The target was an ArnR1-like winged helix-turn-helix domain-containing protein.

Target sequence: MRRRSYIDVLVEILNEALNGCTKTRLIYRCNLNYQSSKRHLNKLLNARLLVKVKQTSNNATLYKTSEKGKELLQVLRRAKRLISG

Starting nanobody (VHH) sequence: QLQLVESGGGLVQAGGSMRLSCAASGFTGYVPIGWHRQAPGKQRELVAKIGLLNIYYDDSVKGRFTISRDNTKNTVYLQMNSLKVEDTAVYYCAAIDQSSVWEETYWGQGTQVTVSS

In silico complex, binder last:
Amino acid sequence: MRRRSYIDVLVEILNEALNGCTKTRLIYRCNLNYQSSKRHLNKLLNARLLVKVKQTSNNATLYKTSEKGKELLQVLRRAKRLISG
Amino acid sequence: QLQLVESGGGLVQAGGSMRLSCAASGFTGYVPIGWHRQAPGKQRELVAKIGLLNIYYDDSVKGRFTISRDNTKNTVYLQMNSLKVEDTAVYYCAAIDQSSVWEETYWGQGTQVTVSS
Repeated sequence: MRRRSYIDVLVEILNEALNGCTKTRLIYRCNLNYQSSKRHLNKLLNARLLVKVKQTSNNATLYKTSEKGKELLQVLRRAKRLISG
Repeated sequence: QLQLVESGGGLVQAGGSMRLSCAASGFTGYVPIGWHRQAPGKQRELVAKIGLLNIYYDDSVKGRFTISRDNTKNTVYLQMNSLKVEDTAVYYCAAIDQSSVWEETYWGQGTQVTVSS
């Protein structure tokens, strides 16, 4: 199993968070460790590719792919397909 | 300071056309803007949205409505052609502000569109 690139991890995070996802679930679903989760999530939040929303039922904080993040995800998916042929 | 002002609504006969305008002020950076509508007794629904690279249309308006943006005027337009009675609703402009990590949606006051048979 080869190591994921930064772009691969970014795409996985943006995909998983499309409809909102708790931080814990996002970390487990994207196979992030503690160090990489802080690095990747902070960068995505700072770029507003990921945003925070409150879940209405229990006021929990969800991480959600922003509208900017959705547009970038589409671009990255196309680029990945072209590179891998 | 953040403000959305809709204009262009009114009464129109079925089959007719109308253009709505949404003037945005105070927003900076990447700001996706959309049109929503709410008919009496119904929930507000997304009609069309314009982002940086992508445009979305609800299936009920595809081919009849066109959303466009004039960045020099910070204005988004909704051109509505081949209007039907079921298009009757209050149309709201919405902008998504991403200046913080907490996404916020700002709404205009709405403009009434009435399509008569």

Every structure and every verdict on binding given here was predicted by computation, and none was measured.

## Mutant 1: N to F at position 54

Substituting N to F at position 54 of the binder (numbered sequentially along each chain) gave a predicted gain in affinity over the starting design. In CDR2, N54 had rested against the target's E71, hydrogen bonding to it through the backbone, and had made another hydrogen bond to the target's Q74. F54 kept the E71 contacts and gave up the bond to Q74, but its ring lay across Q74, V75 and R78 of the same helix.

Long polar side chains have hydrocarbon stems, which can join a valine to form a nonpolar patch. Covering that patch was probably worth more than the lost hydrogen bond. This mutant became the template, the design on which further substitutions were made and against which they were compared.

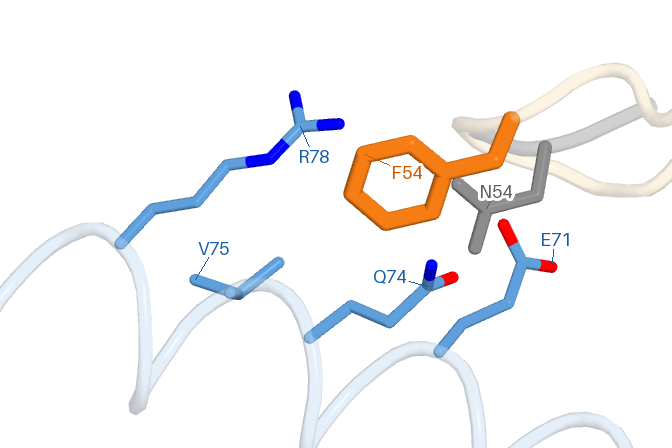
N to F at position 54, with the old side chain in gray, the new one in orange and target residues E71, Q74, V75 and R78 in blue. Each close-up shows one of several predicted models, with close polar atoms joined by dashes; the text goes by what most predictions agree on, which may be fewer bonds.

## Mutant 2: W to V at position 102

With W to V at position 102, the modelled complex seemed far more loosely bound than the template. W102, in CDR3, had lain against the target's strand residues K52, V53, K54 and T61, whereas the valine mutant could not be placed reliably on the target. A small branched side chain presumably could not span the surface covered by an indole ring. The template kept W102.

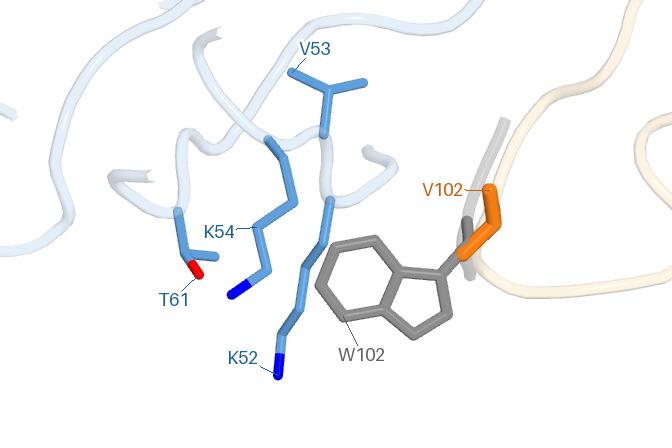
W to V at position 102, beside target residues K52, V53, K54 and T61.

## Mutant 3: G to K at position 51

The mutant carrying G to K at position 51 was predicted to engage the target much less strongly than the template did. G51, in CDR2, had only grazed the target's E71. Although a lysine might in principle have paired with that glutamate, no dependable binding mode emerged. The loop may have lacked room for a long side chain or needed the backbone freedom of glycine. G51 was retained.

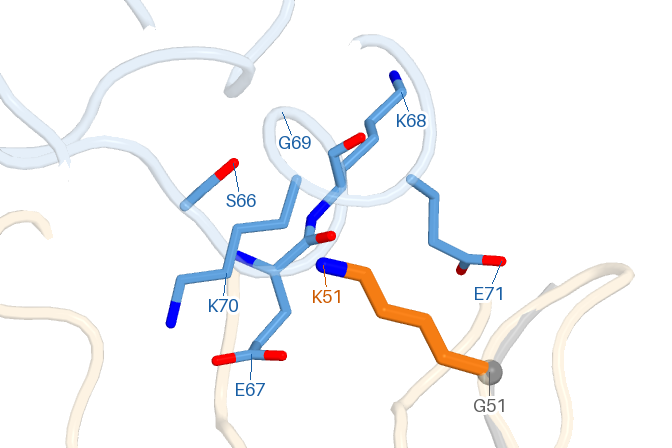
G to K at position 51, overlaid on the template's pose near target residues S66 to E71.

## Mutant 4: L to H at position 53

Changing L to H at position 53 severely impaired predicted binding. L53, in CDR2, had hydrogen bonded to the target's E71 through its backbone, and with histidine the binder's placement became uncertain. Histidine has the same backbone groups, so that bond alone did not explain the loss. The leucine side chain may have helped to shape the loop, and it stayed in the template.

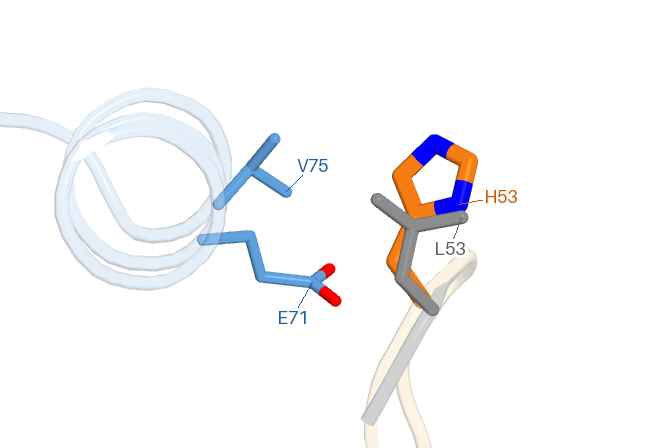
L to H at position 53, overlaid on the template's pose with target residues E71 and V75.

## Mutant 5: W to P at position 102

Assessed against the target, W to P at position 102 showed a loss in computed affinity. The tryptophan's broad contact with the target's strands gave way to a glancing one between proline and the target's T56, and the binder shifted. Its Q98 now met the target's E67 and bonded to that residue's backbone, while its V101 paired backbone to backbone with the target's K54.

In exchange, the binder's K49 lost its salt bridge to E67, its I96 came away from E67, and its Q98 lost a backbone hydrogen bond to the target's R48. The new contacts apparently did not compensate for these losses and the missing ring. The substitution was not kept.

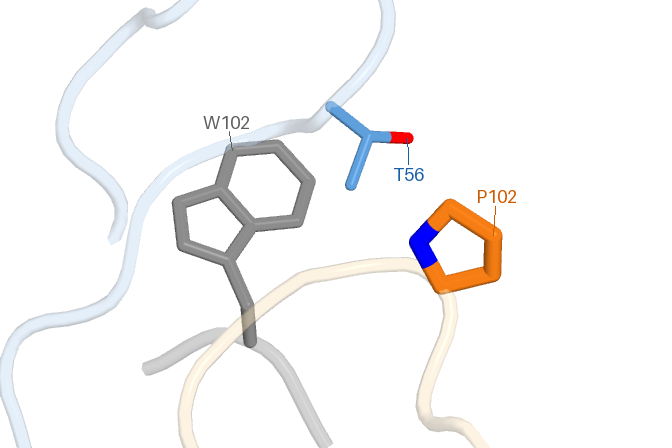
W to P at position 102 near target residue T56, with the earlier binder overlaid on the mutant's pose.

## Mutant 6: L to P at position 53

With L to P at position 53, the predicted complex appeared much more loosely held. The template's backbone hydrogen bond from L53 to the target's E71 had no trustworthy counterpart, since the mutant's position was unresolved. Proline lacks the amide hydrogen needed to donate such a bond, and it also restricts the backbone. Because histidine had fared badly too, a disturbed CDR2 shape was a plausible common cause. L53 was again retained.

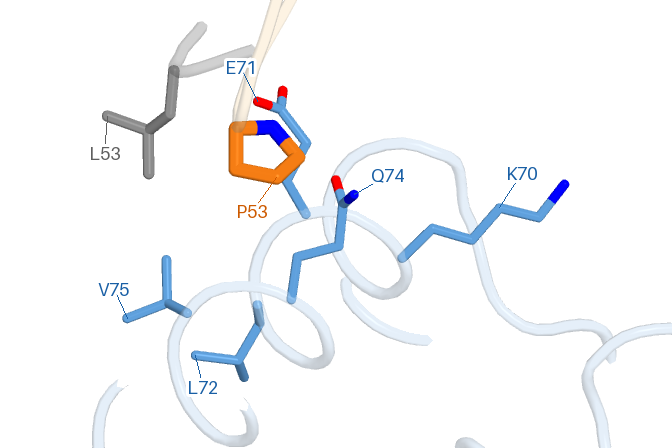
L to P at position 53, set on the template's pose beside target residues K70, E71, L72, Q74 and V75.

## Mutant 7: S to W at position 100

The binder with S to W at position 100 was computed to engage the target less strongly than the template. S100, in CDR3, had made a backbone hydrogen bond to the target's loop residue R48. W100 lost that bond and merely brushed the target's R48 and V51. Nearby, the binder's Q98 traded its own backbone bond to R48 for contacts with the target's V51, S66 and E67 backbone.

The large ring thus found little surface to cover and may have unsettled the loop. The template was unchanged.

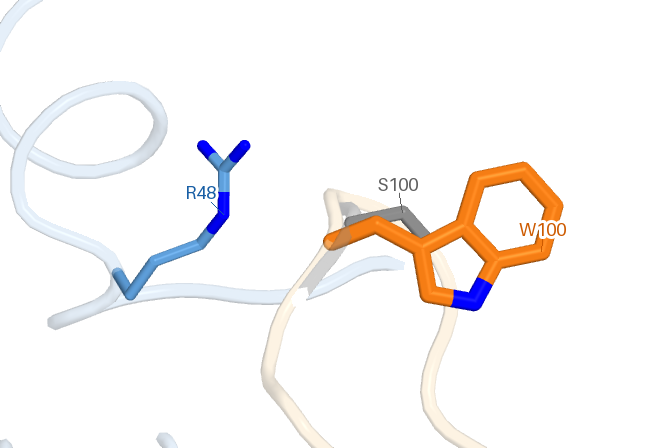
S to W at position 100, with target residue R48.

## Mutant 8: Q to E at position 98

The substitution Q to E at position 98 greatly weakened modelled binding. Q98, in CDR3, had hydrogen bonded to the target's S66 and, through its backbone, to the target's R48. No convincing complex was obtained with glutamate. Though nearly the same shape as glutamine, it cannot donate a side-chain hydrogen bond, and it would have brought a negative charge near the target's E67. Either effect could have contributed, and Q98 was kept.

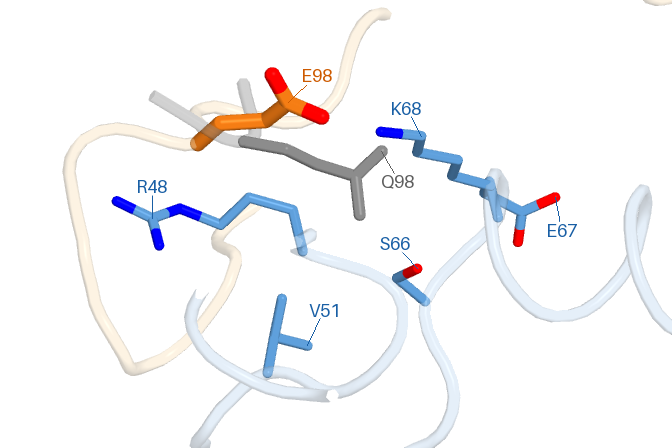
Q to E at position 98, placed on the template's pose among target residues R48, V51, S66, E67 and K68.

## Mutant 9: K to D at position 49

Evaluated against the target, K to D at position 49 gave a large predicted loss in affinity. K49, in CDR2, had formed a salt bridge with the target's E67, and the aspartate mutant had no well-defined docking position. Reversing the charge removed an attraction and probably introduced repulsion from a helix bearing both E67 and E71. The lysine remained.

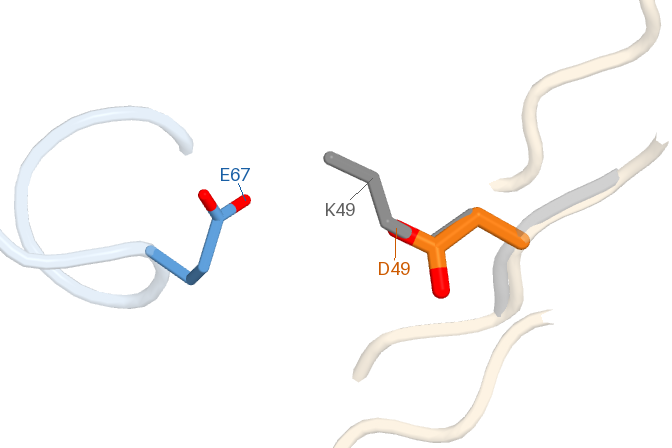
K to D at position 49, overlaid on the template's pose next to target residue E67.

## Mutant 10: L to R at position 52

With L to R at position 52, the computed complex seemed far less tightly bound. Like its CDR2 neighbours at 53 and 54, L52 had bonded to the target's E71 through its backbone. The arginine mutant could not be positioned with confidence, leaving the cause unclear. As at position 51, a positive charge near the glutamate was not enough, perhaps because recognition depended on the exact course of the backbone. L52 stayed.

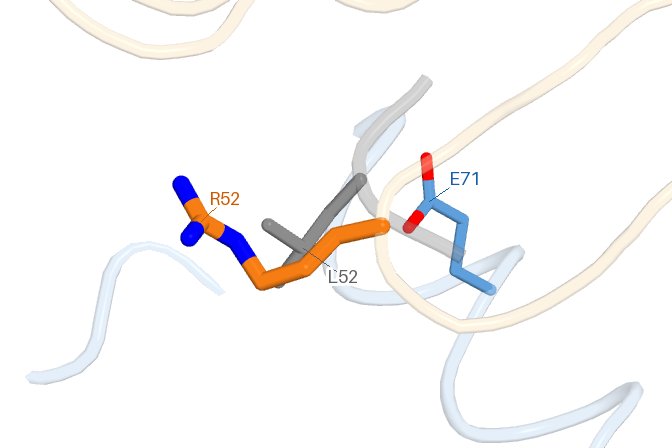
L to R at position 52, with target residue E71.

## Mutant 11: S to G at position 100

The mutant with S to G at position 100 was predicted to engage the target about as strongly as the template did. Glycine preserved the backbone hydrogen bond to the target's R48, suggesting that the serine side chain contributed little. The binder's V101 lost contact with the target's L45, and its Q98 changed partners just as in mutant 7. That rearrangement therefore seemed not to be harmful in itself. With no advantage to glycine, S100 was retained.

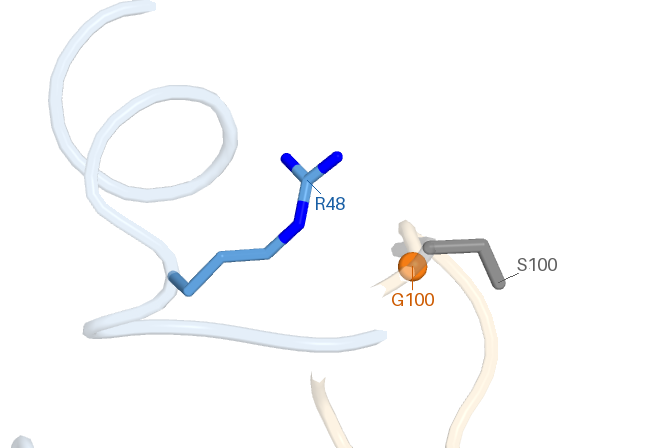
S to G at position 100, beside target residue R48.

## Mutant 12: W to E at position 102

Changing W to E at position 102 sharply reduced expected binding. In place of the tryptophan's fit against the target's K52, V53, K54 and T61, there was no reliable bound arrangement. The two lysines might have seemed to invite an acid, but valine, proline and glutamate had now all fallen short. This surface most likely favored a broad, flat ring over a complementary charge. The template kept W102.

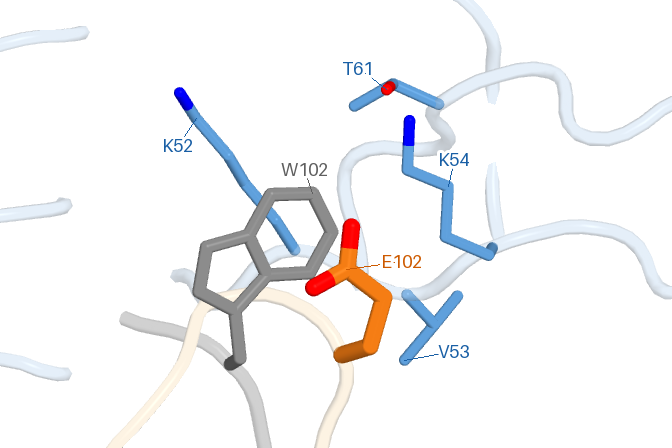
W to E at position 102, set on the template's pose with target residues K52, V53, K54 and T61.

## Mutant 13: P to Y at position 32

Set against the target, P to Y at position 32 produced a large gain in predicted affinity. P32, in CDR1, had touched only the target's E67. Y32 lay against both E67 and K68, and hydrogen bonded to the K68 backbone and to E71 on the same helix. The binder's Q98 also moved from the target's R48 to its V51, S66 and E67.

Since that movement had occurred before without benefit, the gain probably came from the tyrosine's wider reach over the helix. This mutant, carrying Y32 and F54, became the template.

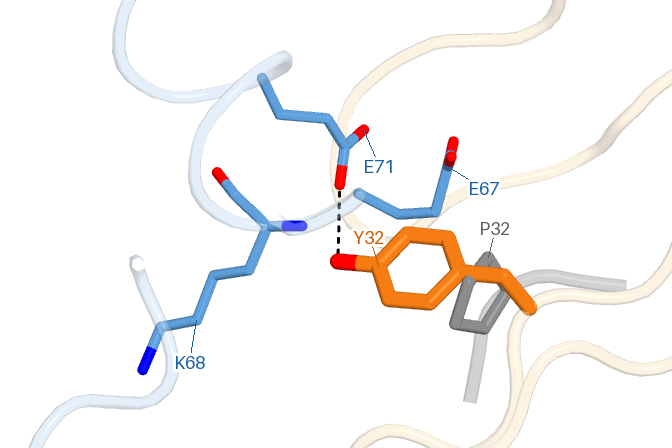
P to Y at position 32, with target residues E67, K68 and E71.

## Mutant 14: V to G at position 101

With V to G at position 101, the modelled complex seemed more tightly bound than the new template. V101, in CDR3, had leaned on the target's L45 and K52 and shared a backbone-to-backbone hydrogen bond with K52. Glycine kept only the bond. The binder's S100 also lost its bond to the target's R48, and its E103 lost contact with the target's V51.

These losses did not explain an improvement, although glycine may have allowed a less strained loop conformation. G101 joined Y32 and F54 in the template.

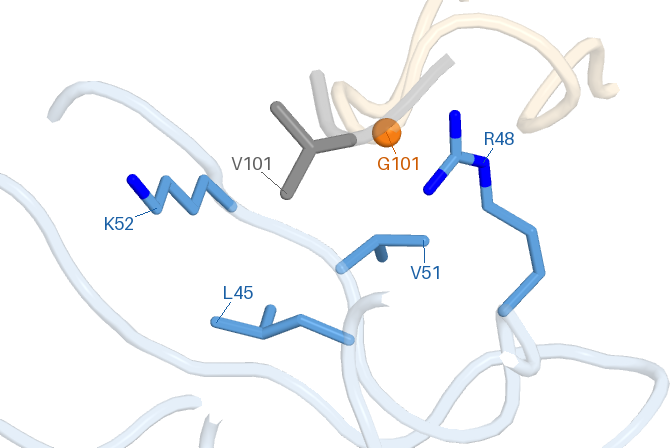
V to G at position 101, near target residues L45, R48, V51 and K52.

## Mutant 15: G to A at position 101

The binder bearing G to A at position 101 was predicted to hold the target far less strongly than the template. Alanine made the same backbone pairing with the target's K52, so the contacts offered no explanation. A backbone conformation favorable only to glycine would fit its advantage over both alanine and valine. Bulk alone would not account for the results, because the larger valine had carried the smaller penalty. G101 was kept.

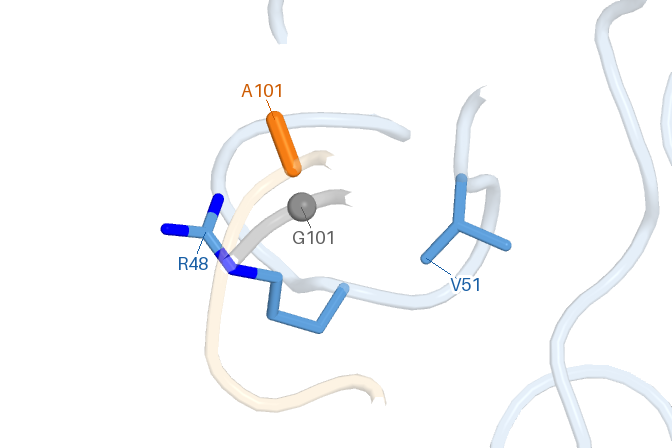
G to A at position 101, with target residues R48 and V51.

## Mutant 16: Y to K at position 32

The substitution Y to K at position 32 badly impaired computed binding. In the current template, Y32 lay against the target's E67, K68 and E71 and hydrogen bonded to E71. K32 still touched E67 and formed a salt bridge with E71, but lost the rest of the packing. An ion pair made by a flexible side chain, which is costly to strip of water, was apparently a poor replacement for the ring. Y32 stayed.

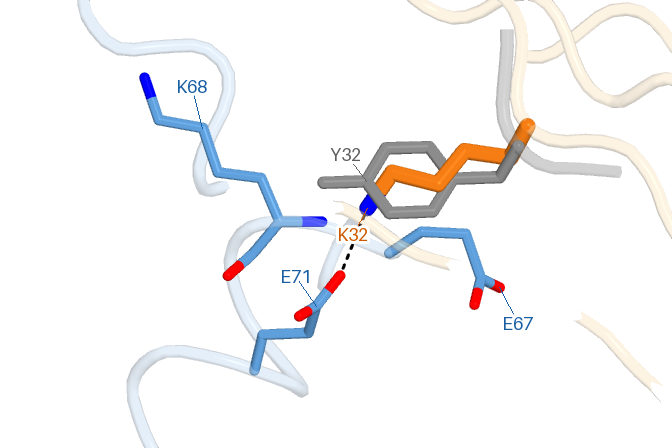
Y to K at position 32, beside target residues E67, K68 and E71.

## Mutant 17: Y to F at position 32

Assessed against the target, Y to F at position 32 left predicted affinity about unchanged. Phenylalanine maintained contact with the target's E67 and K68 while giving up the packing and hydrogen bond to E71. Removing just the hydroxyl thus cost little, which suggested that the aromatic ring supplied most of the advantage over proline and lysine. The template retained tyrosine.

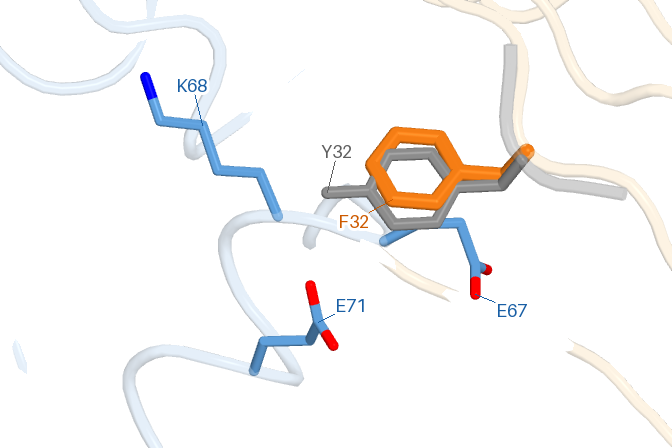
Y to F at position 32, with target residues E67, K68 and E71.

## The resulting design and the target's preferences

The best design was mutant 14, which combined P to Y at position 32, N to F at position 54 and V to G at position 101. It was predicted to bind far better than the starting nanobody, and its interface was modelled with confidence.

Final sequence: QLQLVESGGGLVQAGGSMRLSCAASGFTGYVYIGWHRQAPGKQRELVAKIGLLFIYYDDSVKGRFTISRDNTKNTVYLQMNSLKVEDTAVYYCAAIDQSSGWEETYWGQGTQVTVSS

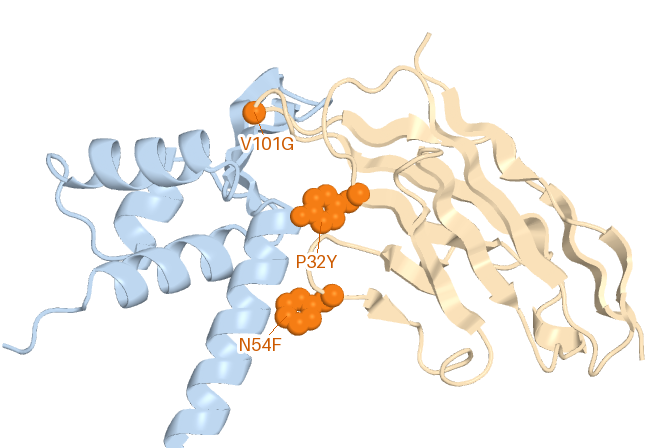
The whole final complex, with the target in pale blue, the binder in pale orange and the side chains that differ from the start as orange spheres.

The predictions favored aromatic side chains at three binder positions: tyrosine or phenylalanine at 32 over the target's E67 and K68, phenylalanine at 54 along its helix from E71 to R78, and tryptophan at 102 on its strands. Polar recognition centred on the target's two glutamates. E67 was served by the binder's positive K49 and neutral Q98, with I96 alongside, while E71 accepted hydrogen bonds from the backbone of binder residues 52 to 54. Glycine was preferred at binder position 101, whose backbone, like that of E103, paired with the target's K52, and either serine or glycine suited position 100.

The predictions disfavored acids at binder positions 49, 98 and 102, loss of the ring at 32 or 102, tryptophan at 100, and alanine or valine at 101. They also favored leaving the binder's G51, L52 and L53 intact. None of the charges introduced near an opposite charge on the target improved predicted binding, and the preferred binder covered the target's side chains with rings while preserving the backbone hydrogen bonds to E71 and K52.